Side-chain recognition between a minibinder and an ABM domain protein

The target is an ABM domain-containing protein from Pseudomonadota. Its binding site combines strands, helices and loops into a surface rich in aromatic side chains, with polar and charged groups among them.

Target sequence: MYIAMNRFQVIKGCEDEFEQVWKNRQSRLAELSGFIQFQLLRCDTQESSEITLISSLVLWKSKGDFIQWTKSEQFKDAHKNASERKNLFTGLPEFEGFEVVVSS

Starting binder, 68 residues: QSALEKRALKLPEITDEDEFAALLFSVFDAFFALGVSPEQKGGPNAGKAKTYRKVIEWTDEFFARLEQ

In silico complex, binder last:
């Protein structure tokens, strides 16, 4: 199993608005081979007056399935008909990829 | 030009598939969170949308090279 994560530095006070963007997402991820689940995660242990860490997480059966997703029409279609939004995060999201080596 | 657009412009320099996919996914999620669509031709997102259209072209070119 493989986990692909993007970690955003969300402006403190904008957490609910940022999360709503993802709740309203019309995603075609479930059409893809090897897709298991999507989660949005709010970090609850970080101490900052300026930002809250919020991460997108996609669980795949394999890293190969993640790579195939980036080649797909579903990936290319993900942003079709988007509506302009104010910026709710600072900087750039940080990618983190994980091979799952232990499960129980 | 935003920091996100500058980072996206690094995509054609990447030859490793894993590195390319990681940056590509990061850029796509960021454009999603900003409400950027590659079809946008005007308004405040026009520059980002133009960059996003380039990202799509570079992605197609990258994966076409790997099939050779």
């Amino acid at each position: 199993m493989y986990i692909a994560m993007n970690r955003f530095q969300v402006i403190k006070g904008c957490e609910d608005e940022f999360e709503q963007v993802w709740k309203n997402r019309q995603s075609r991820l479930a059409e893809l081979s090897g897709f298991i689940q999507f989660q949005l995660l709010r970090c609850d242990t970080q101490e900052s007056s300026e930002i809250t860490l919020i991460s997108s997480l996609v669980l795949w059966k394999s890293k190969g399935d993640f790579i195939q997703w980036t080649k797909s029409e579903q990936f290319k279609d993900a942003h079709k008909n988007a509506s302009e939004r104010k910026n709710l995060f600072t900087g750039l999201p940080e990618f983190e990829g994980f091979e799952v080596v232990v499960s129980s | 030009q935003s920091a996100l657009e500058k980072r996206a412009l690094k995509l054609p320099e990447i030859t490793d598939e894993d590195e390319f996919a990681a940056l590509l996914f990061s850029v796509f999620d960021a454009f999603f969170a900003l409400g950027v669509s590659p079809e946008q031709k005007g308004g405040p997102n026009a520059g980002k949308a133009k960059t996003y259209r380039k990202v799509i072209e570079w992605t197609d070119e990258f994966f076409a090279r790997l099939e050779q």

The binder's second helix supplies most of the interface, meeting the target's strand residues Asn6, Phe8 and Phe95 and helical residues Trp22, Phe66, Trp69, Phe75 and His79. Its first helix touches target Leu92, while its third runs past target Lys71 and Lys76. All structures here are models, and each change's effect on binding is computed rather than measured. Each candidate carries a few swaps and is compared with the reference, the best design up to that point.

1. E17Y, F25T and L34F together rank far lower than the starting design. In the second helix, binder Phe25 lies among target Ala4, Asn6, Phe66, Trp69 and Phe95, whereas threonine reaches only Phe95. Binder Tyr17 also trades a salt bridge to target Lys71 for hydrogen bonds, and Phe34 lacks the backbone bond to target Arg85. The vacated aromatic pocket is a likely cause, though no swap is isolated.

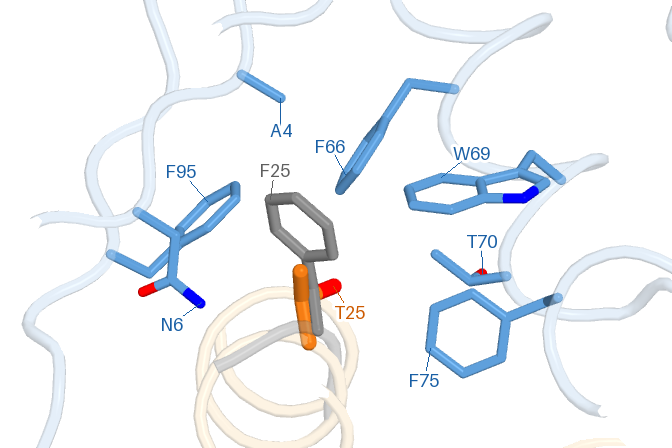
F25T near target Phe66, Trp69 and Phe95, with the old side chain gray, the new one orange and target residues blue. Dashes in these pictures mark polar contacts in a single prediction; the discussion ignores those that don't recur across predictions.

2. With F32Y and D60E, the ranking is essentially unchanged. Binder Tyr32 keeps the ring contacts with target Val21, Trp22, Arg25 and His79 and adds hydrogen bonds to the target backbone. Binder Glu60 preserves the salt bridge to target Lys76. The new bonds may only repay the cost of taking a hydroxyl out of water.

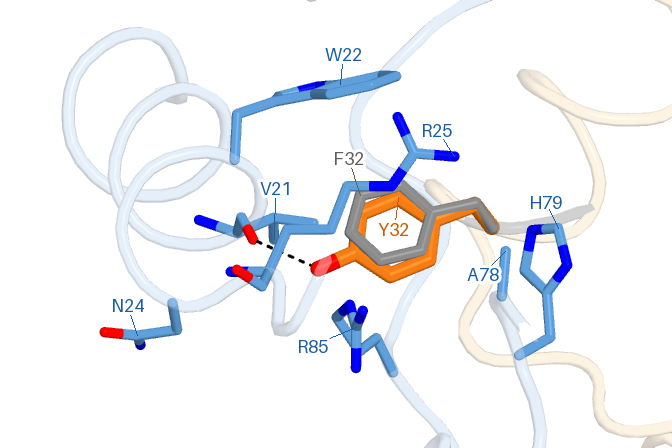
F32Y among target Val21, Trp22, Arg25 and His79.

3. F28S and F63Y bring a predicted gain. In the third helix, binder Tyr63 stays against target Lys71 and adds a hydrogen bond to Thr70. In the second, Ser28 gives up the ring's packing with target His79 but retains a backbone bond to it and contact with Phe75. These modest changes do not clearly explain the gain. Both swaps enter the reference.

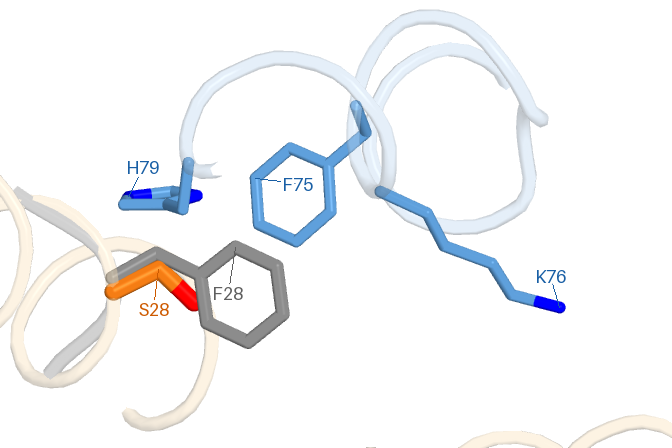
F28S beside target Phe75, Lys76 and His79.

4. A21T, F32D and G35V produce a large predicted loss. The candidate cannot be placed reliably on the target, so its contacts are unknown. In the reference, binder Phe32 lies against target Val21, Trp22, Arg25 and His79, a surface that a short carboxylate probably covers poorly. The branched replacements for binder Ala21, next to target Thr70, and for the loop residue Gly35 could also interfere.

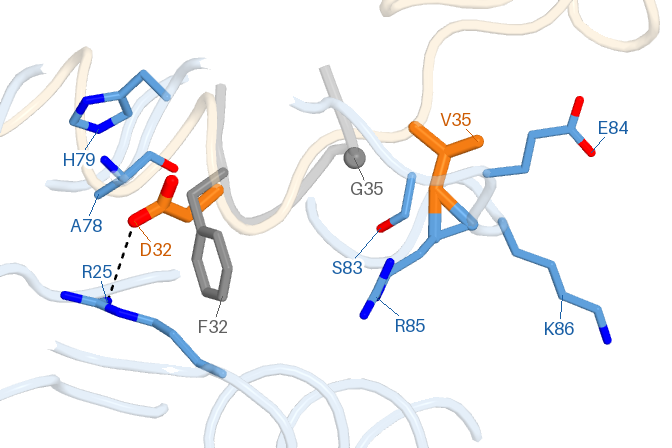
F32D and G35V with target Arg25, His79, Glu84 and Arg85.

5. The candidate with S26T and Y63F ranks about level with the reference. Binder Thr26 keeps serine's hydrogen bond to target Asn6 and, being a methyl group larger, adds packing against Asn6 and Pro93. Binder Phe63 loses the bond to target Thr70 but still touches Lys71. The effects may be small or may cancel.

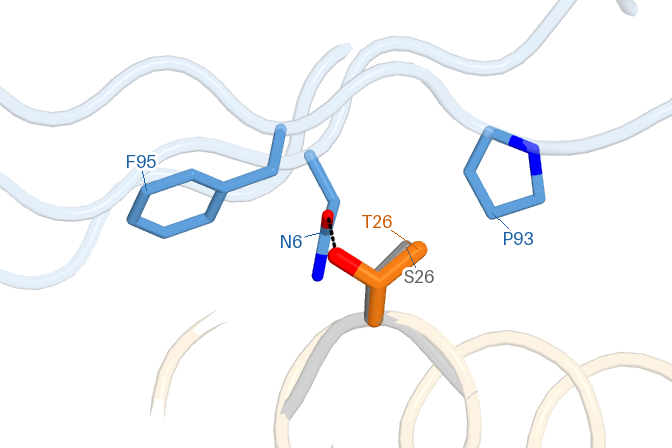
S26T beside target Asn6, Pro93 and Phe95.

6. A3K and Y63L make no appreciable difference to the ranking. In the binder's first helix, Lys3 touches target Leu92 as alanine does. Binder Leu63 remains against target Lys71 without bonding to Thr70, which suggests that an aliphatic side chain can serve here in place of a ring.

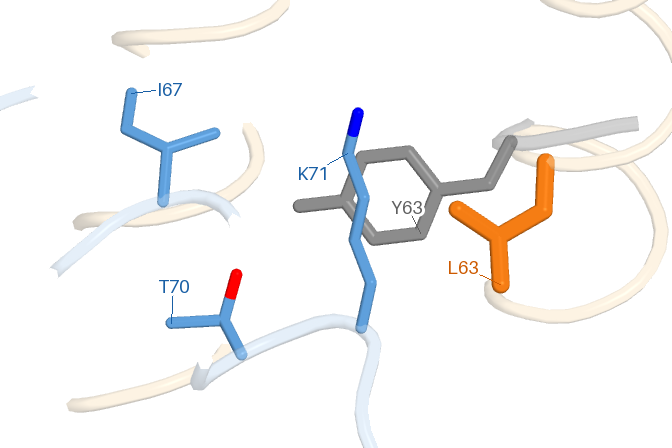
Y63L near target Ile67, Thr70 and Lys71.

7. Combining A22Y, P38L and Q40F sends the candidate far lower. No dependable model of the complex emerges. In the reference, binder Ala22 sits against target Phe95, while the binder's loop residues Pro38 and Gln40 only graze the target. Tyrosine may be too bulky where the helix approaches the strand, although an altered loop shape is also plausible.

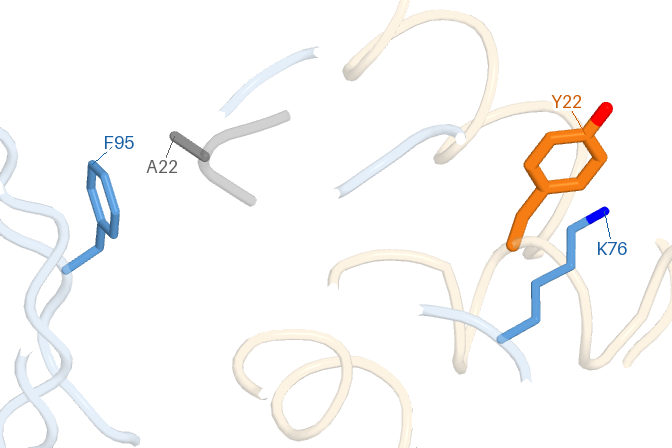
A22Y, with the variant laid onto the earlier design's pose, shown with target Lys76 and Phe95.

8. A3L, L24A and E39G give a predicted loss. Binder Leu3 still meets target Leu92, binder Ala24 still meets target Phe75, and the loop swap removes only glancing contacts. The contacts therefore offer no clear cause. Alanine may cover the target ring less fully than leucine, or glycine may loosen the loop.

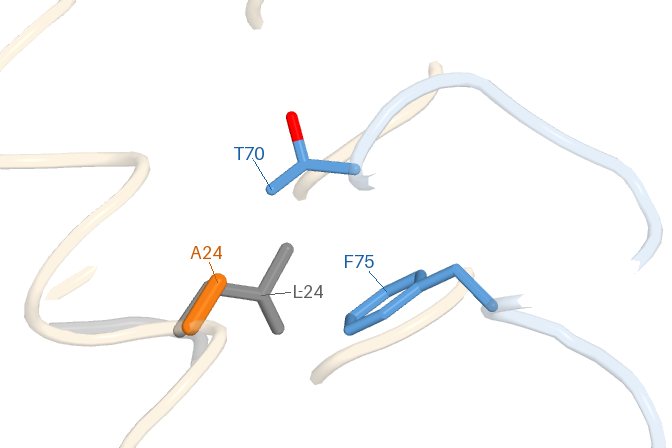
L24A beside target Thr70 and Phe75.

9. The pair A33Y and Y63Q ranks lower. Binder Ala33 touches target Phe8 and Phe89, and tyrosine extends to Phe18, Val21 and Trp22, hydrogen-bonding to the tryptophan. However, binder Phe25 loses contact with target Ala4, and binder Ser28 its backbone bond to target His79, so the large ring may displace the helix. Binder Gln63, which lacks the bond to target Thr70, may share the responsibility.

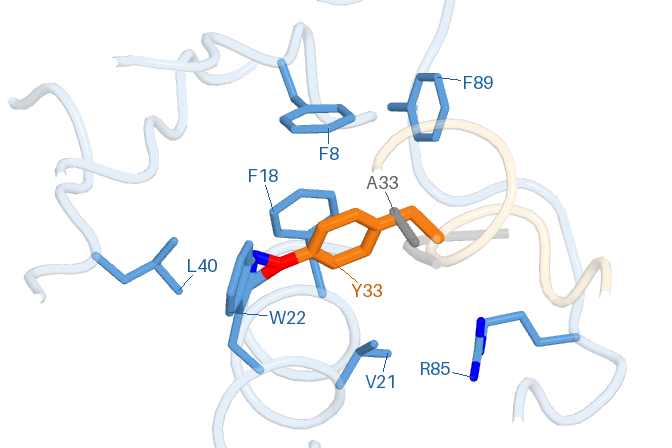
A33Y among target Phe8, Phe18, Val21, Trp22 and Phe89.

10. With D18E, S26T and T59R, the candidate ranks higher. In the third helix, binder Thr59 scarcely reaches the target, whereas arginine hydrogen-bonds to the backbone of target Thr70, Lys71 and Ser72 and lies along Lys71 and Phe75. A guanidinium group suits backbone carbonyls, which may outweigh repulsion from nearby target Lys76. Binder Glu18 keeps the salt bridge to target Lys63, and binder Thr26 adds packing against target Asn6 and Pro93. The credit cannot be divided, and all three swaps pass into the reference.

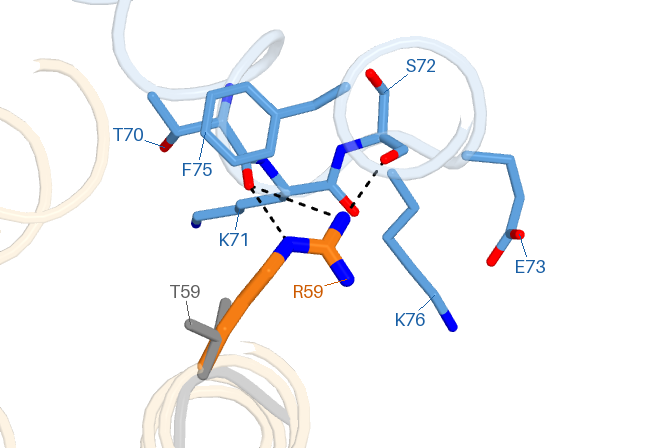
T59R with target Thr70, Lys71, Ser72, Phe75 and Lys76.

11. R7K, E17S and L24Y leave the ranking about where it is. Binder Lys7 retains contact with target Leu92, while binder Ser17 gives up both target Ile67 and the salt bridge to Lys71. Binder Tyr24 touches target Thr70 as well as Phe75. Either the salt bridge matters little or new packing offsets its loss.

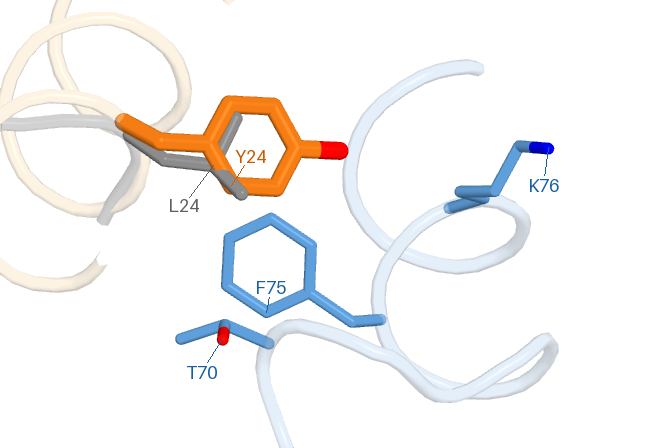
L24Y near target Thr70, Phe75 and Lys76.

12. A33L and E39D yield neither a predicted gain nor a loss. Binder Leu33 reaches beyond target Phe8 and Phe89 to Phe18, Val21 and Trp22, while binder position 39 has no persistent contact in either form. This hydrophobic recess seems to accept leucine, perhaps more easily than a rigid tyrosine, but filling it brings no evident advantage.

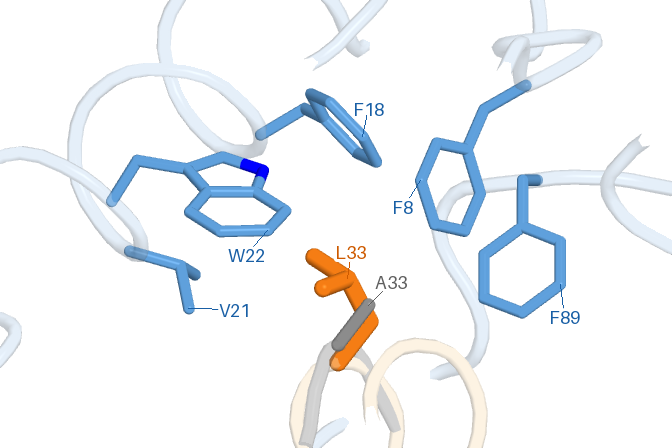
A33L among target Phe8, Phe18, Val21, Trp22 and Phe89.

13. For L4D, F25I and Y63Q, the predicted loss is large. Binder Ile25 keeps target Phe66, Trp69 and Phe95 and adds Phe75, but no longer reaches Ala4 or Asn6. Binder Thr26 also parts from target Asn6. As in candidate 1, a branched side chain seems a poor substitute for the flat ring. Binder Asp4, a charge beside target Leu92, and binder Gln63 may contribute too.

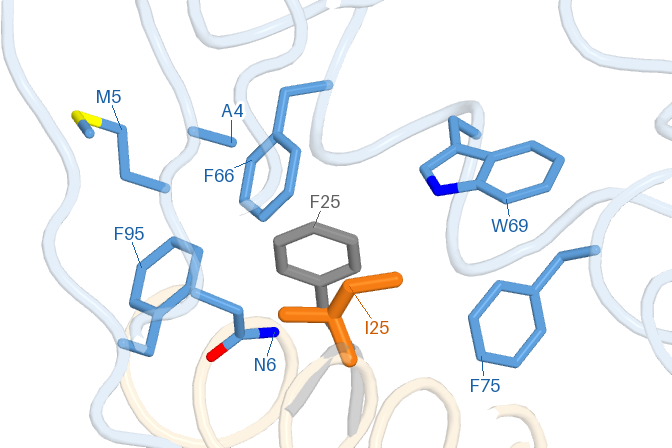
F25I with target Ala4, Asn6, Phe66, Trp69 and Phe95.

14. E17D with R59D ranks far lower. Binder Asp17 preserves the salt bridge to target Lys71 but loses contact with Ile67. Binder Asp59 makes none of arginine's contacts, being short and unable to donate hydrogen bonds to carbonyls when charged. Since binder position 17 tolerates serine in candidate 11, the charge reversal at 59 is the likelier cause.

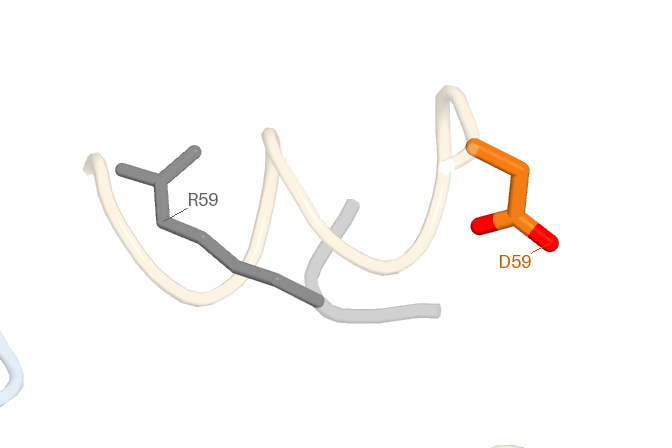
R59D, with the old binder laid onto the new pose and no target residue drawn.

15. E39D and Y52F rank on a par with the reference. In the third helix, binder Phe52 loses tyrosine's hydrogen bond to target His79 but keeps the ring contact, and binder Asp39 makes no lasting contact. The hydroxyl appears dispensable. The salt bridge from binder Asp60 to target Lys76 also lapses without evident cost.

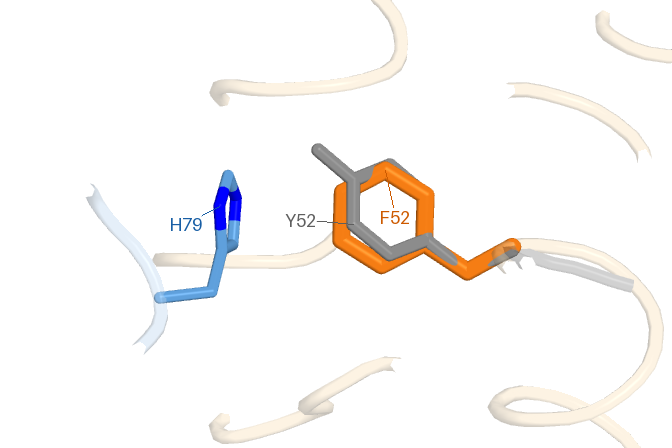
Y52F beside target His79.

16. After E18D, S28F and Y52F, the ranking holds steady. Binder Asp18 pairs with target Lys63 as glutamate does. Binder Phe28 restores packing against target His79, while binder Phe52 again loses its hydrogen bond there. Two earlier swaps are thus reversed without apparent penalty, suggesting that neither is essential.

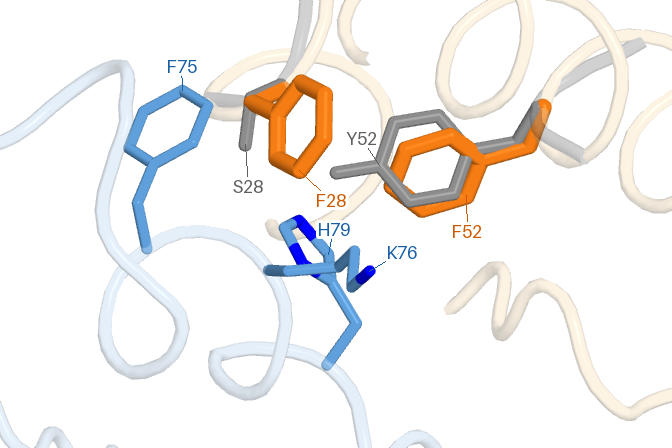
S28F and Y52F with target Phe75, Lys76 and His79.

17. Pairing A33L with Y52F is also about neutral. Binder Leu33 again extends to target Phe18, Val21 and Trp22, and binder Phe52 stays against target His79. Meanwhile, binder Asp29 loses its contact with target Trp22 and its hydrogen bond to Ser56. The larger side chain may simply exchange one set of interactions for another.

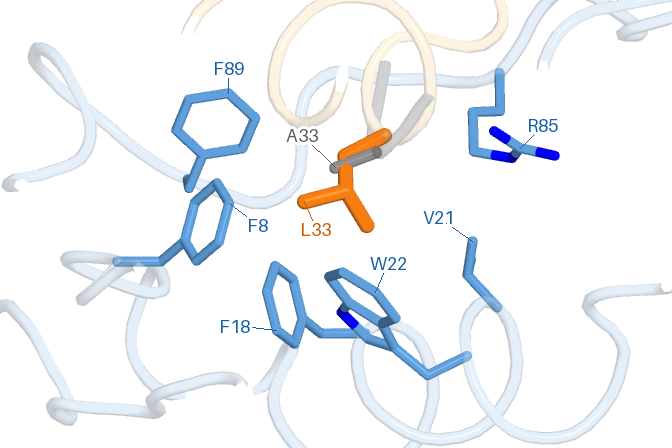
A33L near target Phe8, Phe18, Trp22, Arg85 and Phe89.

18. E17M and F32Y roughly match the reference in rank. Binder Met17 keeps the contact with target Ile67 but cannot form a salt bridge to Lys71. Binder Tyr32 bonds to the backbone of target Val21 and Arg25 and trades contact with Trp22 for Ala82. As in candidate 2, the extra hydrogen bonds come with no net predicted gain.

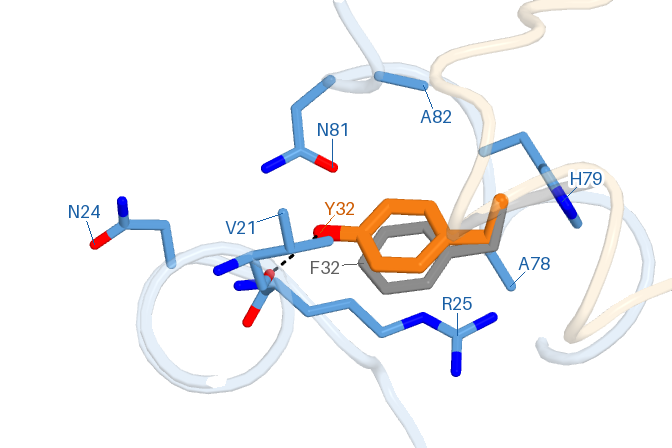
F32Y with target Val21, Arg25, His79 and Ala82.

19. S28F and Y63F cause little change in rank. Binder Phe28 touches target Phe75 but lacks the backbone bond to His79, and binder Phe63 keeps target Lys71 without bonding to Thr70. This undoes both swaps of candidate 3, so their benefit may depend on the surrounding sequence. The contacts do not settle the matter.

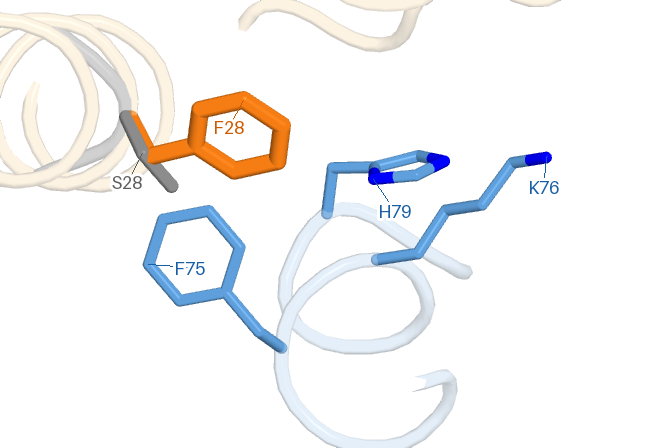
S28F beside target Phe75, Lys76 and His79.

The best design overall is candidate 10, which carries D18E, S26T, F28S, T59R and F63Y. It ranks far higher than the starting design, and its interface is predicted with confidence.

Final sequence: QSALEKRALKLPEITDEEEFAALLFTVSDAFFALGVSPEQKGGPNAGKAKTYRKVIEWRDEFYARLEQ

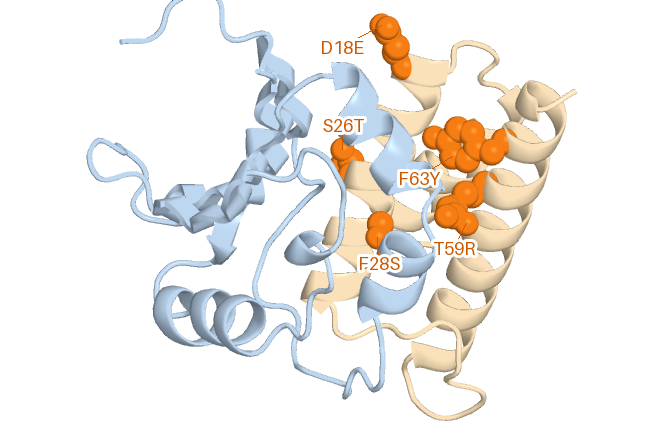
The whole final complex, with the target pale blue, the binder pale orange and side chains that differ from the start as orange spheres.

Against this target, the predictions favor a helix with aromatic anchors at binder positions 25 and 32. Phenylalanine at 25 spans the pocket from target Ala4 and Asn6 to Phe66, Trp69 and Phe95, and either phenylalanine or tyrosine at 32 meets target Val21, Arg25 and His79. Between them, binder Thr26 and Asp29 supply polar partners for target Asn6, although Asp29 is never varied. On the third helix, the favored design has arginine at 59, donating hydrogen bonds to the target backbone from Thr70 to Ser72.

Other binder positions are more permissive. The predictions accept leucine or tyrosine at 24, serine or phenylalanine at 28, alanine or leucine at 33, tyrosine or phenylalanine at 52, and either of those rings or leucine at 63. Either acid serves at 18, and the salt bridge from 17 appears optional.

The predictions disfavor designs with threonine or isoleucine at 25, aspartate at 32 or 59, tyrosine at 22 or 33, alanine at 24, or glutamine at 63, though each is tested only alongside other swaps. On the whole, they favor preserving the aromatic anchors and the arginine's reach over adding bulk or hydrogen bonds wherever space allows.